# Editing a nanobody against a plasmid maintenance system killer protein

The target was a plasmid maintenance system killer protein from Actinomycetes, possibly just one domain of it: MIQSFGARETEELFVRGYARRWHPQLCVAATRKLSILDAASSMQDLAAIQSLRLEKLAGKREGTWSIRVNKQWRIVFQWGIDGPEGVELSDYHA

The starting binder was a nanobody (VHH) of 114 residues: QVQLVESGGGLVQAEGSLRLSCLVSGDVDGLGTSGWYRQAPGKQREFVARITANGFTSYADSVRGRFTISKDNSKKTLYLQMGSLQPEDTAVYYCRLYYYGVYWGQGTQVTVSS

Backbone model:
């Protein structure tokens, strides 16, 4: 279960289902991926879903992971004791 | 400042139905992402059902097709309609809300007799 967010706009997206910063189609797609992340009990659950393209990020904070939303956008997070923490919708080039 | 209160639990015979309600009070203007979890004696709390702010639903495999989650944002109420109940569904049922933080209700007992 998601425990915290790394950005206020991502938190609003999860709480409200939309955020004015992002196009409605991205909000829908990202909300679906956030729901999958929230449902995960372990990293193995995420790894089993190949379409998420779970990967460990290089050169950033140690222990940061990502799952794919589309060709431009990903959700980054850390896996804490009780689940995903610091969850953020991020551009691949950010 | 946010409180969740479950109701609608009780004793029911196998194959019966129950409807749980979770009333959310406090400084909220919607239900955010919310769901139901359950804990049977001697077991860990497990996921049952979730509904997102956009209305997308997901269910644990053990309840899919028998349980339906819904919400009424104007009443600040989350629902779980439970059908075809079996003794294995016996547990304390908790509602959970993510609304700028994690909130849990106190739980309501559901007991399914054979």
């Amino acid at each position: 279960m998601i425990q915290s967010f790394g950005a206020r706009e991502t938190e609003e997206l999860f709480v409200r289902g939309y955020a004015r910063r992002w196009h409605p189609q991205l909000c829908v797609a990202a909300t679906r991926k956030l729901s999958i992340l929230d449902a995960a009990s372990s990293m193995q659950d995420l790894a089993a879903i190949q379409s998420l393209r779970l990967e460990k990020l290089a050169g950033k904070r140690e222990g940061t992971w990502s799952i794919r939303v589309n060709k431009q956008w990903r959700i980054v997070f850390q896996w804490g004791i009780d689940g995903p923490e610091g969850v953020e919708l991020s551009d691949y080039h950010a | 400042q946010v409180q969740l209160v479950e109701s609608g639990g009780g004793l029911v015979q196998a194959e019966g139905s129950l409807r749980l309600s979770c009333l959310v009070s406090g400084d909220v203007d919607g239900l955010g992402t919310s769901g139901w979890y359950r804990q049977a004696p001697g077991k860990q709390r497990e996921f049952v059902a979730r509904i997102t702010a956009n209305g997308f639903t997901s269910y644990a495999d053990s309840v899919r097709g028998r349980f339906t989650i819904s919400k009424d944002n104007s009443k600040k109420t989350l629902y779980l309609q439970m059908g075809s109940l079996q003794p294995e569904d016996t547990a304390v049922y908790y509602c959970r809300l993510y609304y700028y933080g994690v909130y849990w209700g106190q739980g309501t007992q559901v007991t399914v007799s054979s």

Residues are numbered sequentially along each chain, not by an antibody scheme. None of these binders was made or tested, so all structures and outcomes are computed rather than measured.

The site took in the target's N-terminal loop (M1, I2, F5), a helical stretch bearing E11, F14, V15 and R16, and another bearing R32, D38 and A39. The binder's CDR1 and CDR3 met the first stretch, while CDR2 reached both. Binder framework residues Y37 and W104 rested against target M1. Each step edited the best design so far, called the working design.

## Step 1: G32->E/F56->Q/Y100->N

Our model estimated that G32->E/F56->Q/Y100->N greatly diminished binding, and the edits were dropped. Binder G32 had grazed target V15, F56 had lain against target V28 and R32, and Y100 had covered target E11 and V15. The edited binder could not be placed reliably. Trading two rings for small polar groups may have cost hydrophobic contact, but no single edit could be blamed.

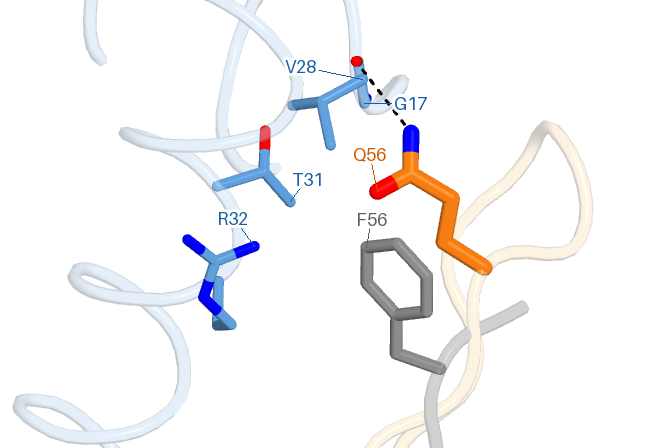
F56->Q near target G17, V28, T31 and R32, with the old side chain gray, the new one orange and target residues blue. In every panel, a dashed line is a polar contact in that particular model; only those that persist from model to model count as bonds in the text.

## Step 2: Y100->V

Under Y100->V, the interface was predicted to become far weaker, so the starting design stayed. Without the tyrosine that had covered target E11 and V15, no trustworthy binding arrangement emerged. Valine is hydrophobic but short and branched, and it probably could not replace a broad, flat ring on this helix.

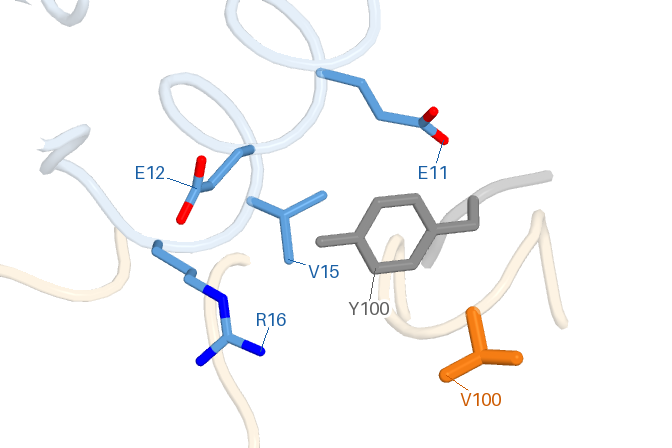
Y100->V near target E11, E12, V15 and R16.

## Step 3: G32->M/Y98->F/Y99->L

The G32->M/Y98->F/Y99->L edits severely compromised predicted affinity and were discarded. Binder Y98 had touched target F5, E11, F14 and V15 and hydrogen-bonded to E11, while binder G32 and Y99 had bordered V15. The new complex was too uncertain to interpret. Phenylalanine lacks tyrosine's hydroxyl, methionine adds bulk and leucine removes a ring, and any of these could have mattered.

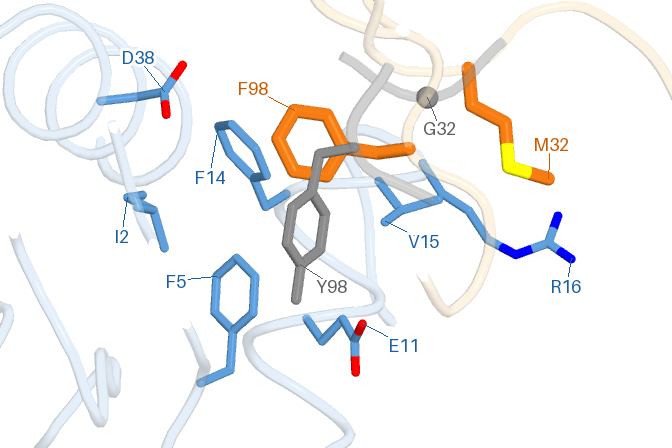
Y98->F and G32->M near target F5, E11, F14, V15 and R16.

## Step 4: G30->S/T52->N/Y100->F

Introduced into the binder, G30->S/T52->N/Y100->F improved predicted affinity, and this became the working design. Binder S30 brushed target V15, where glycine had made no lasting contact. N52 settled against target T31, whereas threonine had only skimmed T31 and S35. F100 kept the contacts with target E11 and V15 and added E12 and R16. All three positions fitted more closely, so the gain could not be assigned to one.

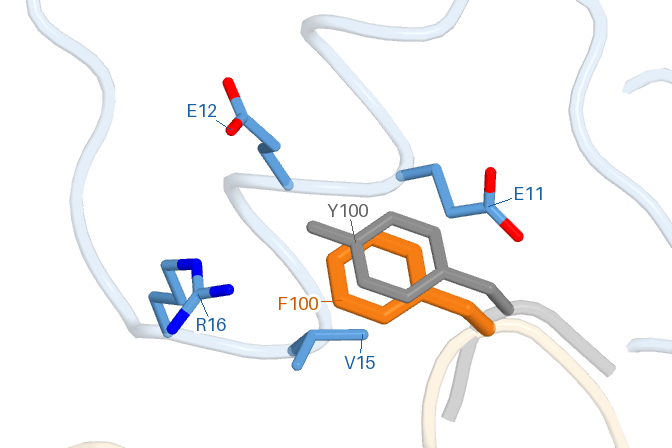
Y100->F near target E11, E12, V15 and R16.

## Step 5: N52->F/F100->L

The binder with N52->F/F100->L was predicted to be a far weaker hit than the working design and was set aside. Binder N52 had met target T31, and F100 had spanned target E11, E12, V15 and R16. Afterwards the model found no convincing placement. Crowding at position 52 and loss of the ring at 100 were both plausible causes.

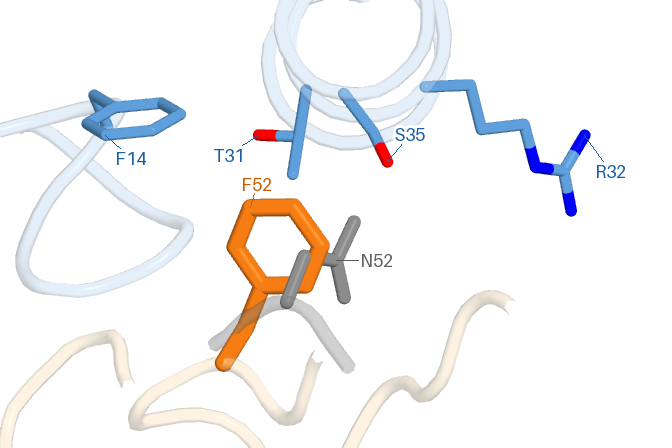
N52->F near target F14, T31, R32 and S35.

## Step 6: F56->Y

Our model estimated that F56->Y left binding about the same, and F56 was retained. The tyrosine still lay against target R32 and now hydrogen-bonded to it, while binder R50 gained contact with target S35. A new hydrogen bond need not pay, perhaps because both partners must give up bonds to water to form it.

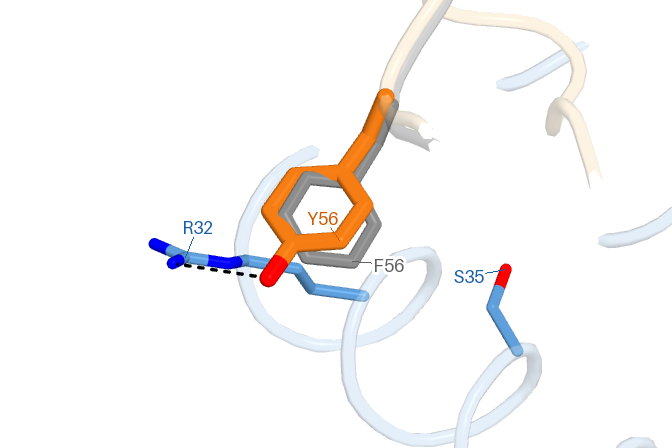
F56->Y near target R32 and S35.

## Step 7: R96->Y/F100->I

Under R96->Y/F100->I, the modelled interface became far weaker, and neither edit was kept. Binder R96 had touched target M1, hydrogen-bonded to the I2 backbone and formed a salt bridge with D38. The edits removed both its charge and the ring at binder position 100, and no dependable complex remained. Given step 2, losing the ring might have been enough.

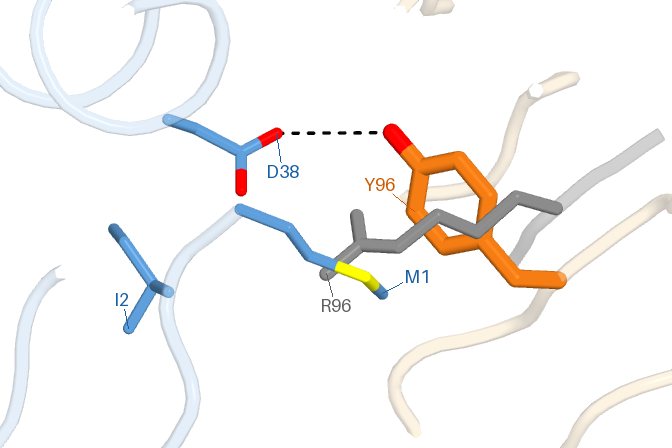
R96->Y near target M1, I2 and D38.

## Step 8: T33->V

The T33->V edit boosted predicted affinity and was carried forward. Binder T33 had leaned on target F14 and hydrogen-bonded to its backbone. Valine, nearly the same shape but with a methyl in place of the hydroxyl, kept the contact and lost the bond. A nonpolar group apparently suited the surroundings of this aromatic residue better.

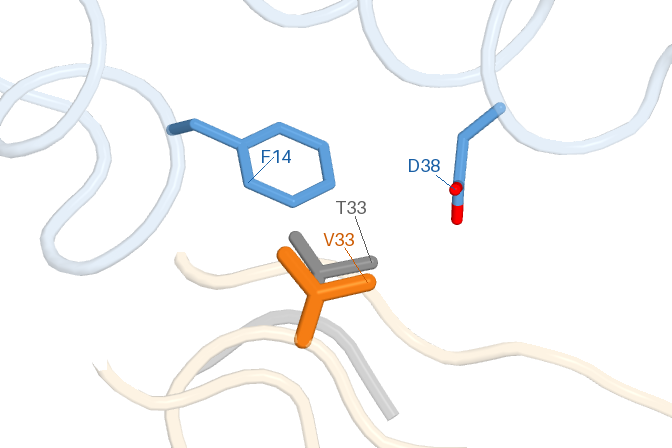
T33->V near target F14 and D38.

## Step 9: S58->D/V102->L

Introduced into the binder, S58->D/V102->L raised predicted affinity, and both edits joined the working design. Binder position 58 made no consistent contact before or after. L102 reached target M1, which the shorter valine had not, although binder F56 eased away from target R32. Extra hydrophobic cover for the methionine was a plausible explanation, but neither edit was tried alone.

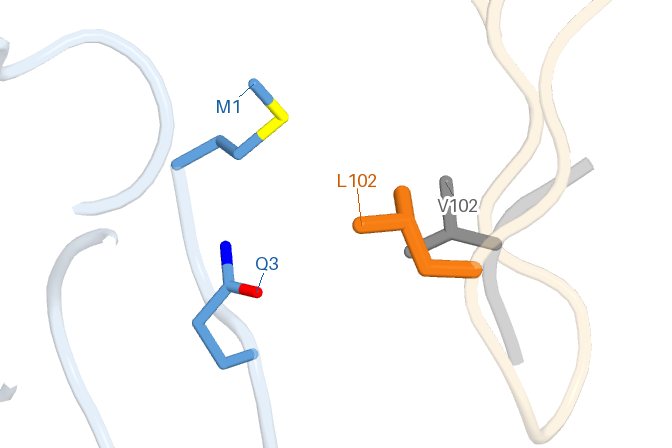
V102->L near target M1 and Q3.

## Step 10: F100->L

The binder with F100->L was a far weaker predicted hit than the working design, so F100 stayed. The ring had by now stretched across target R8, E11, E12, V15 and R16, whereas leucine only grazed E11. Binder D29 also lost its salt bridge with target R16, and Y99 lost contact with V15, though R50 gained contact with S35. Hydrophobicity alone seemed insufficient: a flat ring can lie along the carbon stems of charged residues and may have steadied its neighbors too.

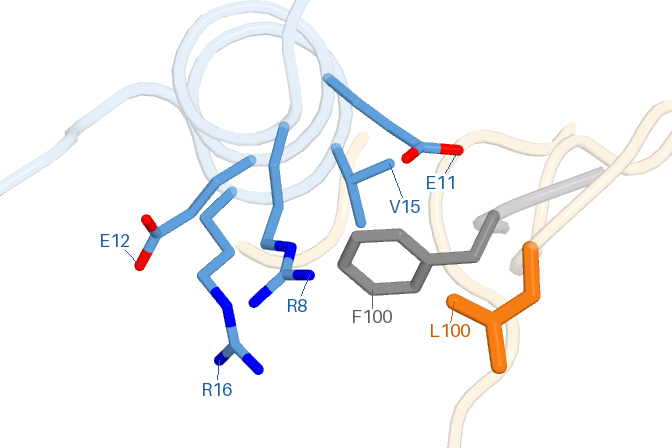
F100->L near target R8, E11, E12, V15 and R16.

## Step 11: S30->T/F100->I

Our model estimated that S30->T/F100->I sharply reduced binding, and the pair was rejected. Binder T30 skimmed target V15 and R16 just as serine had. I100 kept only faint contact with target E11 and V15, and binder L102 left target M1. The loss of the ring was the likelier cause, in line with valine and leucine at that position.

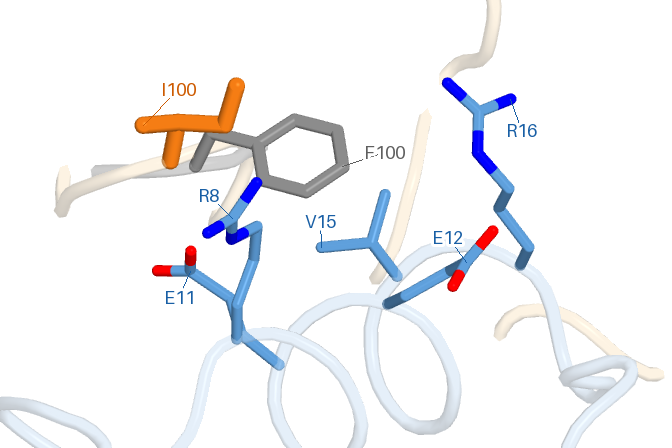
F100->I near target R8, E11, E12, V15 and R16.

## Step 12: R50->K/Y98->R

Under R50->K/Y98->R, the interface was expected to be far weaker, and the working design stood. Binder K50 kept the salt bridge with target D38 but lost arginine's hydrogen bond to the S35 backbone and its contact with A39. R98 still met target F14 and bonded to the I2 backbone, but gave up F5, E11 and V15.

Elsewhere, binder Y37 and L102 lost target M1, and R96 lost its bridge to D38. New contacts from binder N54 and F56 to target T31 and R32 did not compensate. Both edits shed contacts, so their shares of the loss were unclear.

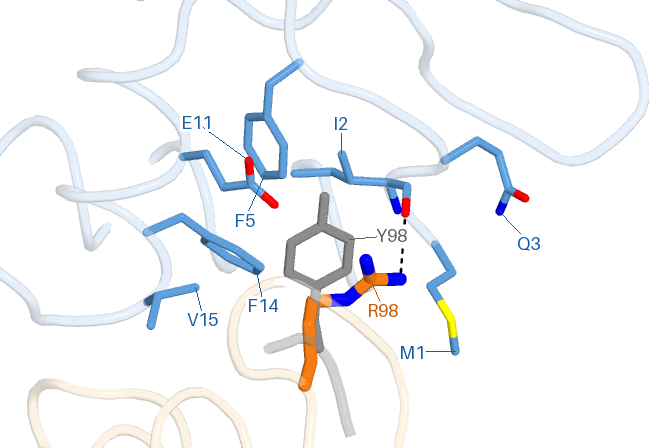
Y98->R near target I2, F5, E11, F14 and V15.

## Step 13: G32->F

The G32->F edit badly compromised predicted affinity and was not adopted. Like the glycine, the new ring only brushed target V15. Binder V33, F47 and R50 gained contacts with target V15, A39 and S35 respectively, while L102 lost M1. These shifts did not explain so large a drop. CDR1 may have needed glycine's small size or backbone freedom, which would also fit steps 1 and 3.

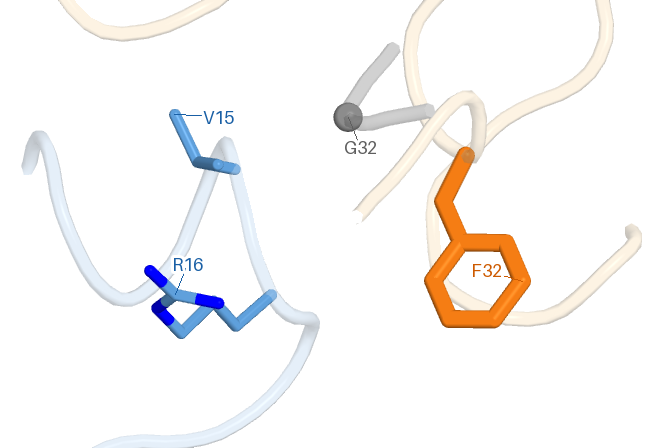
G32->F near target V15 and R16.

## Step 14: F100->Y

Introduced into the binder, F100->Y roughly conserved predicted affinity, and F100 remained. Tyrosine covered target E11, E12 and V15, lost R8 and hydrogen-bonded to R16, while binder F56 regained target R32. The ring appeared to matter and the hydroxyl to be optional. This also suggested that the gain in step 4 owed something to the edits accompanying Y100->F.

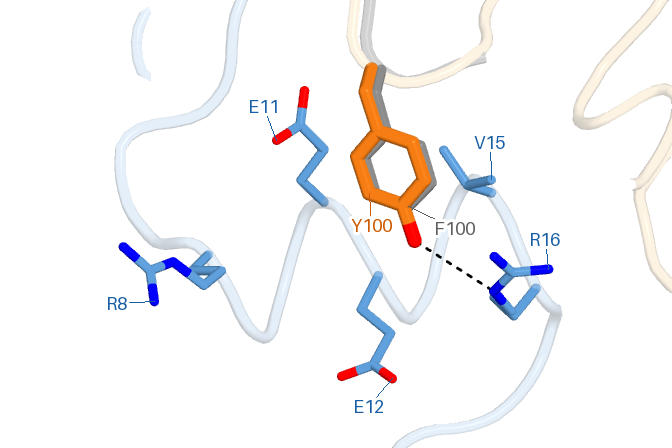
F100->Y near target R8, E11, E12, V15 and R16.

## Step 15: R96->W

The binder with R96->W was predicted to be comparable to the working design, which kept its arginine. Tryptophan preserved the contact with target M1 but gave up the salt bridge with D38. That bridge seemed dispensable, perhaps because binder R50 also paired with D38. Tolerance of a ring here pointed further toward F100->I as the trouble in step 7.

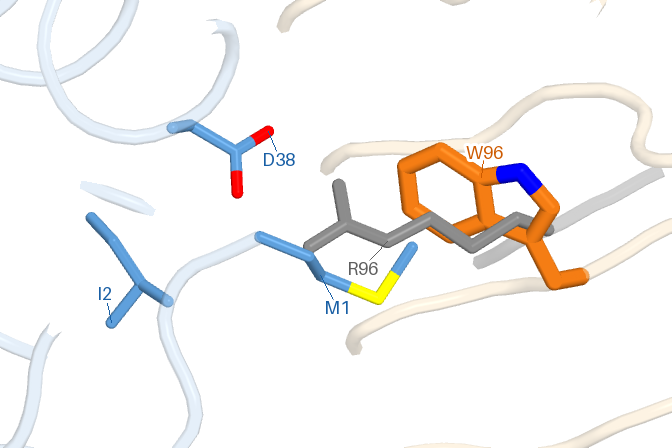
R96->W near target M1, I2 and D38.

## Step 16: L102->F

Our model estimated that L102->F diminished binding, so leucine was kept. The phenylalanine left target M1 and merely skirted I2 and Q3, and binder R50 lost its hydrogen bond to the target S35 backbone. A rigid ring probably fitted beside the methionine less well than the smaller, more adaptable leucine.

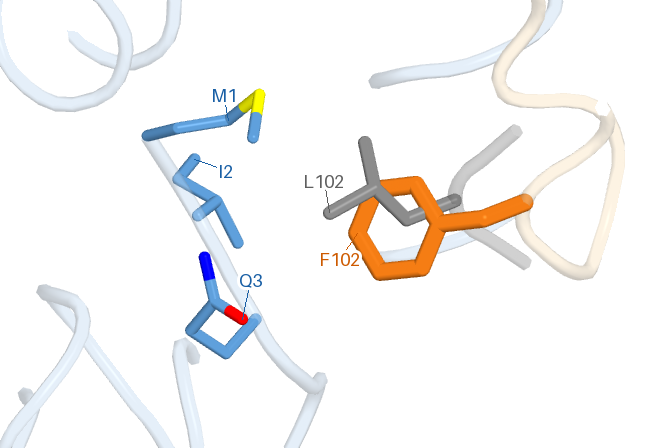
L102->F near target M1, I2 and Q3.

## Step 17: F100->A

Under F100->A, the predicted interface weakened greatly, and the edit was dropped. Alanine retained only a glancing contact with target E11. Binder D29 lost its bridge to target R16, L102 lost M1, and R50 exchanged contact with A39 for S35, while F47 picked up A39. As with leucine, removing the ring seemed to unsettle contacts well beyond its own.

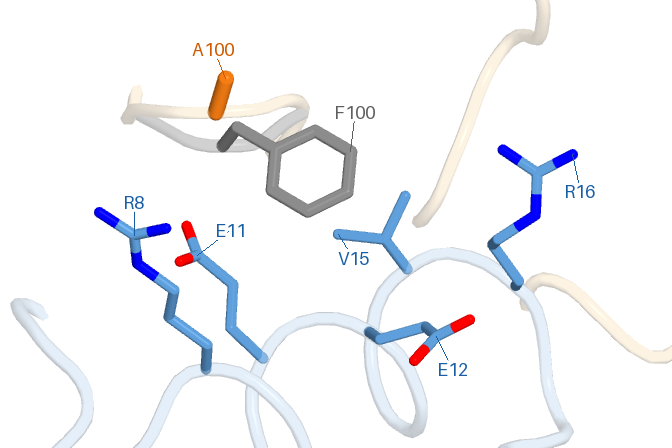
F100->A near target R8, E11, E12, V15 and R16.

## Step 18: V33->I/D58->E

The V33->I/D58->E edits greatly lowered predicted affinity and were not carried forward. Binder I33 still met target F14, and E58 came within faint reach of target S35, I36 and A39, where aspartate had made no regular contact. Binder R50 lost its bond to the S35 backbone, and L102 lost M1. Each edit added just one carbon, and either might have nudged a snug interface out of place.

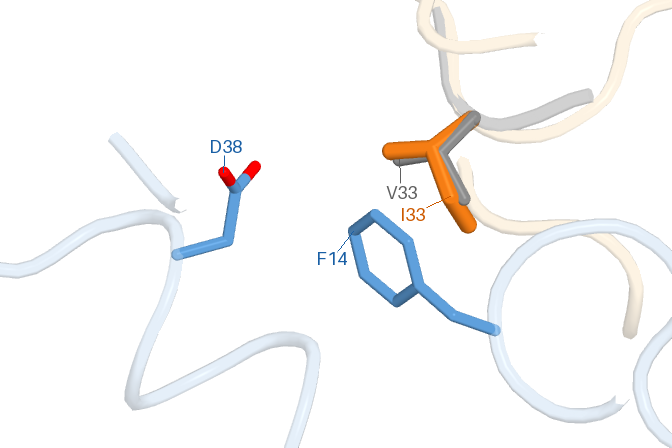
V33->I near target F14 and D38.

## Step 19: A53->W/F56->I

Introduced into the binder, A53->W/F56->I reduced predicted affinity, leaving the working design unchanged. Binder A53 had touched target R16, and tryptophan extended this to V15, G17 and T31. I56 lost the faint contact that F56 had with target R32, while binder R50 gained contact with S35. Broader contact did not bring a better prediction, and the cause of the loss was not evident.

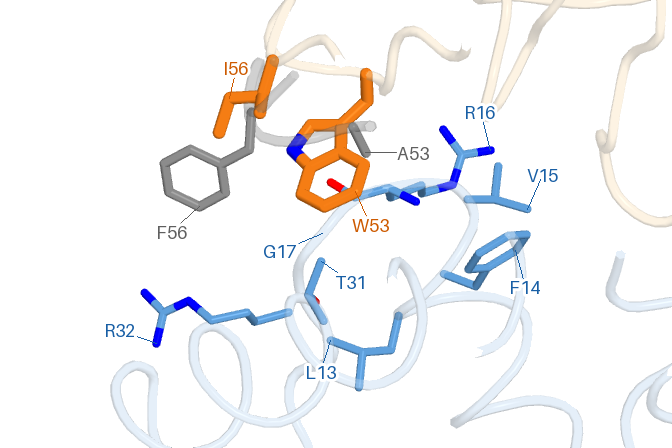
A53->W/F56->I near target V15, R16, G17, T31 and R32.

## The final design

The best design overall was the one reached in step 9: QVQLVESGGGLVQAEGSLRLSCLVSGDVDSLGVSGWYRQAPGKQREFVARINANGFTDYADSVRGRFTISKDNSKKTLYLQMGSLQPEDTAVYYCRLYYFGLYWGQGTQVTVSS

It carried G30->S/T33->V/T52->N/S58->D/Y100->F/V102->L and was predicted to bind far better than the start, with a confidently modelled interface. In this final model, binder N52 hydrogen-bonded to target S35.

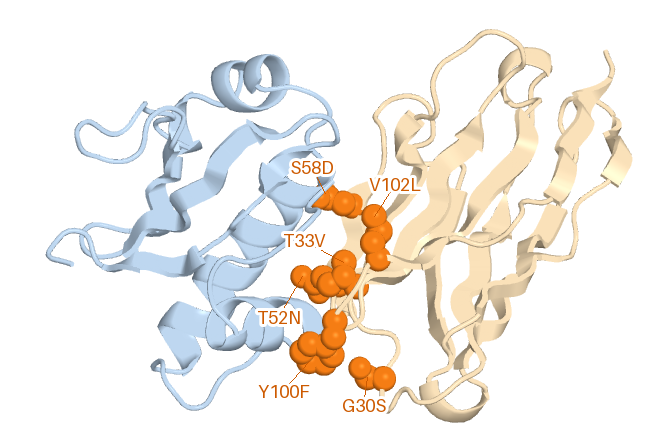
The whole final complex, with the target pale blue, the binder pale orange and side chains that differ from the start as orange spheres.

## What this target wants from a binder

Most clearly, the predictions favored an aromatic ring at binder position 100, either phenylalanine or tyrosine, lying along the target helix around E11 and V15. They preferred valine to threonine at binder position 33, against target F14. At target M1, leucine at binder position 102 did better than phenylalanine, alongside Y37, W104 and either arginine or tryptophan at 96.

The best model also kept binder Y98 against target F5, E11, F14 and V15, with salt bridges from binder R50 to target D38 and binder D29 to target R16. Their individual worth was less certain, since Y98 and R50 were changed only in combinations and D29 was never edited.

The predictions argued against small or aliphatic side chains at binder position 100, and against bulk at G32, at least as phenylalanine. Extra hydrogen bonds from tyrosine at 56 or 100 brought no clear benefit. Overall, they favored a flat ring on the helix and closely fitting, modestly sized nonpolar side chains beside target F14 and M1.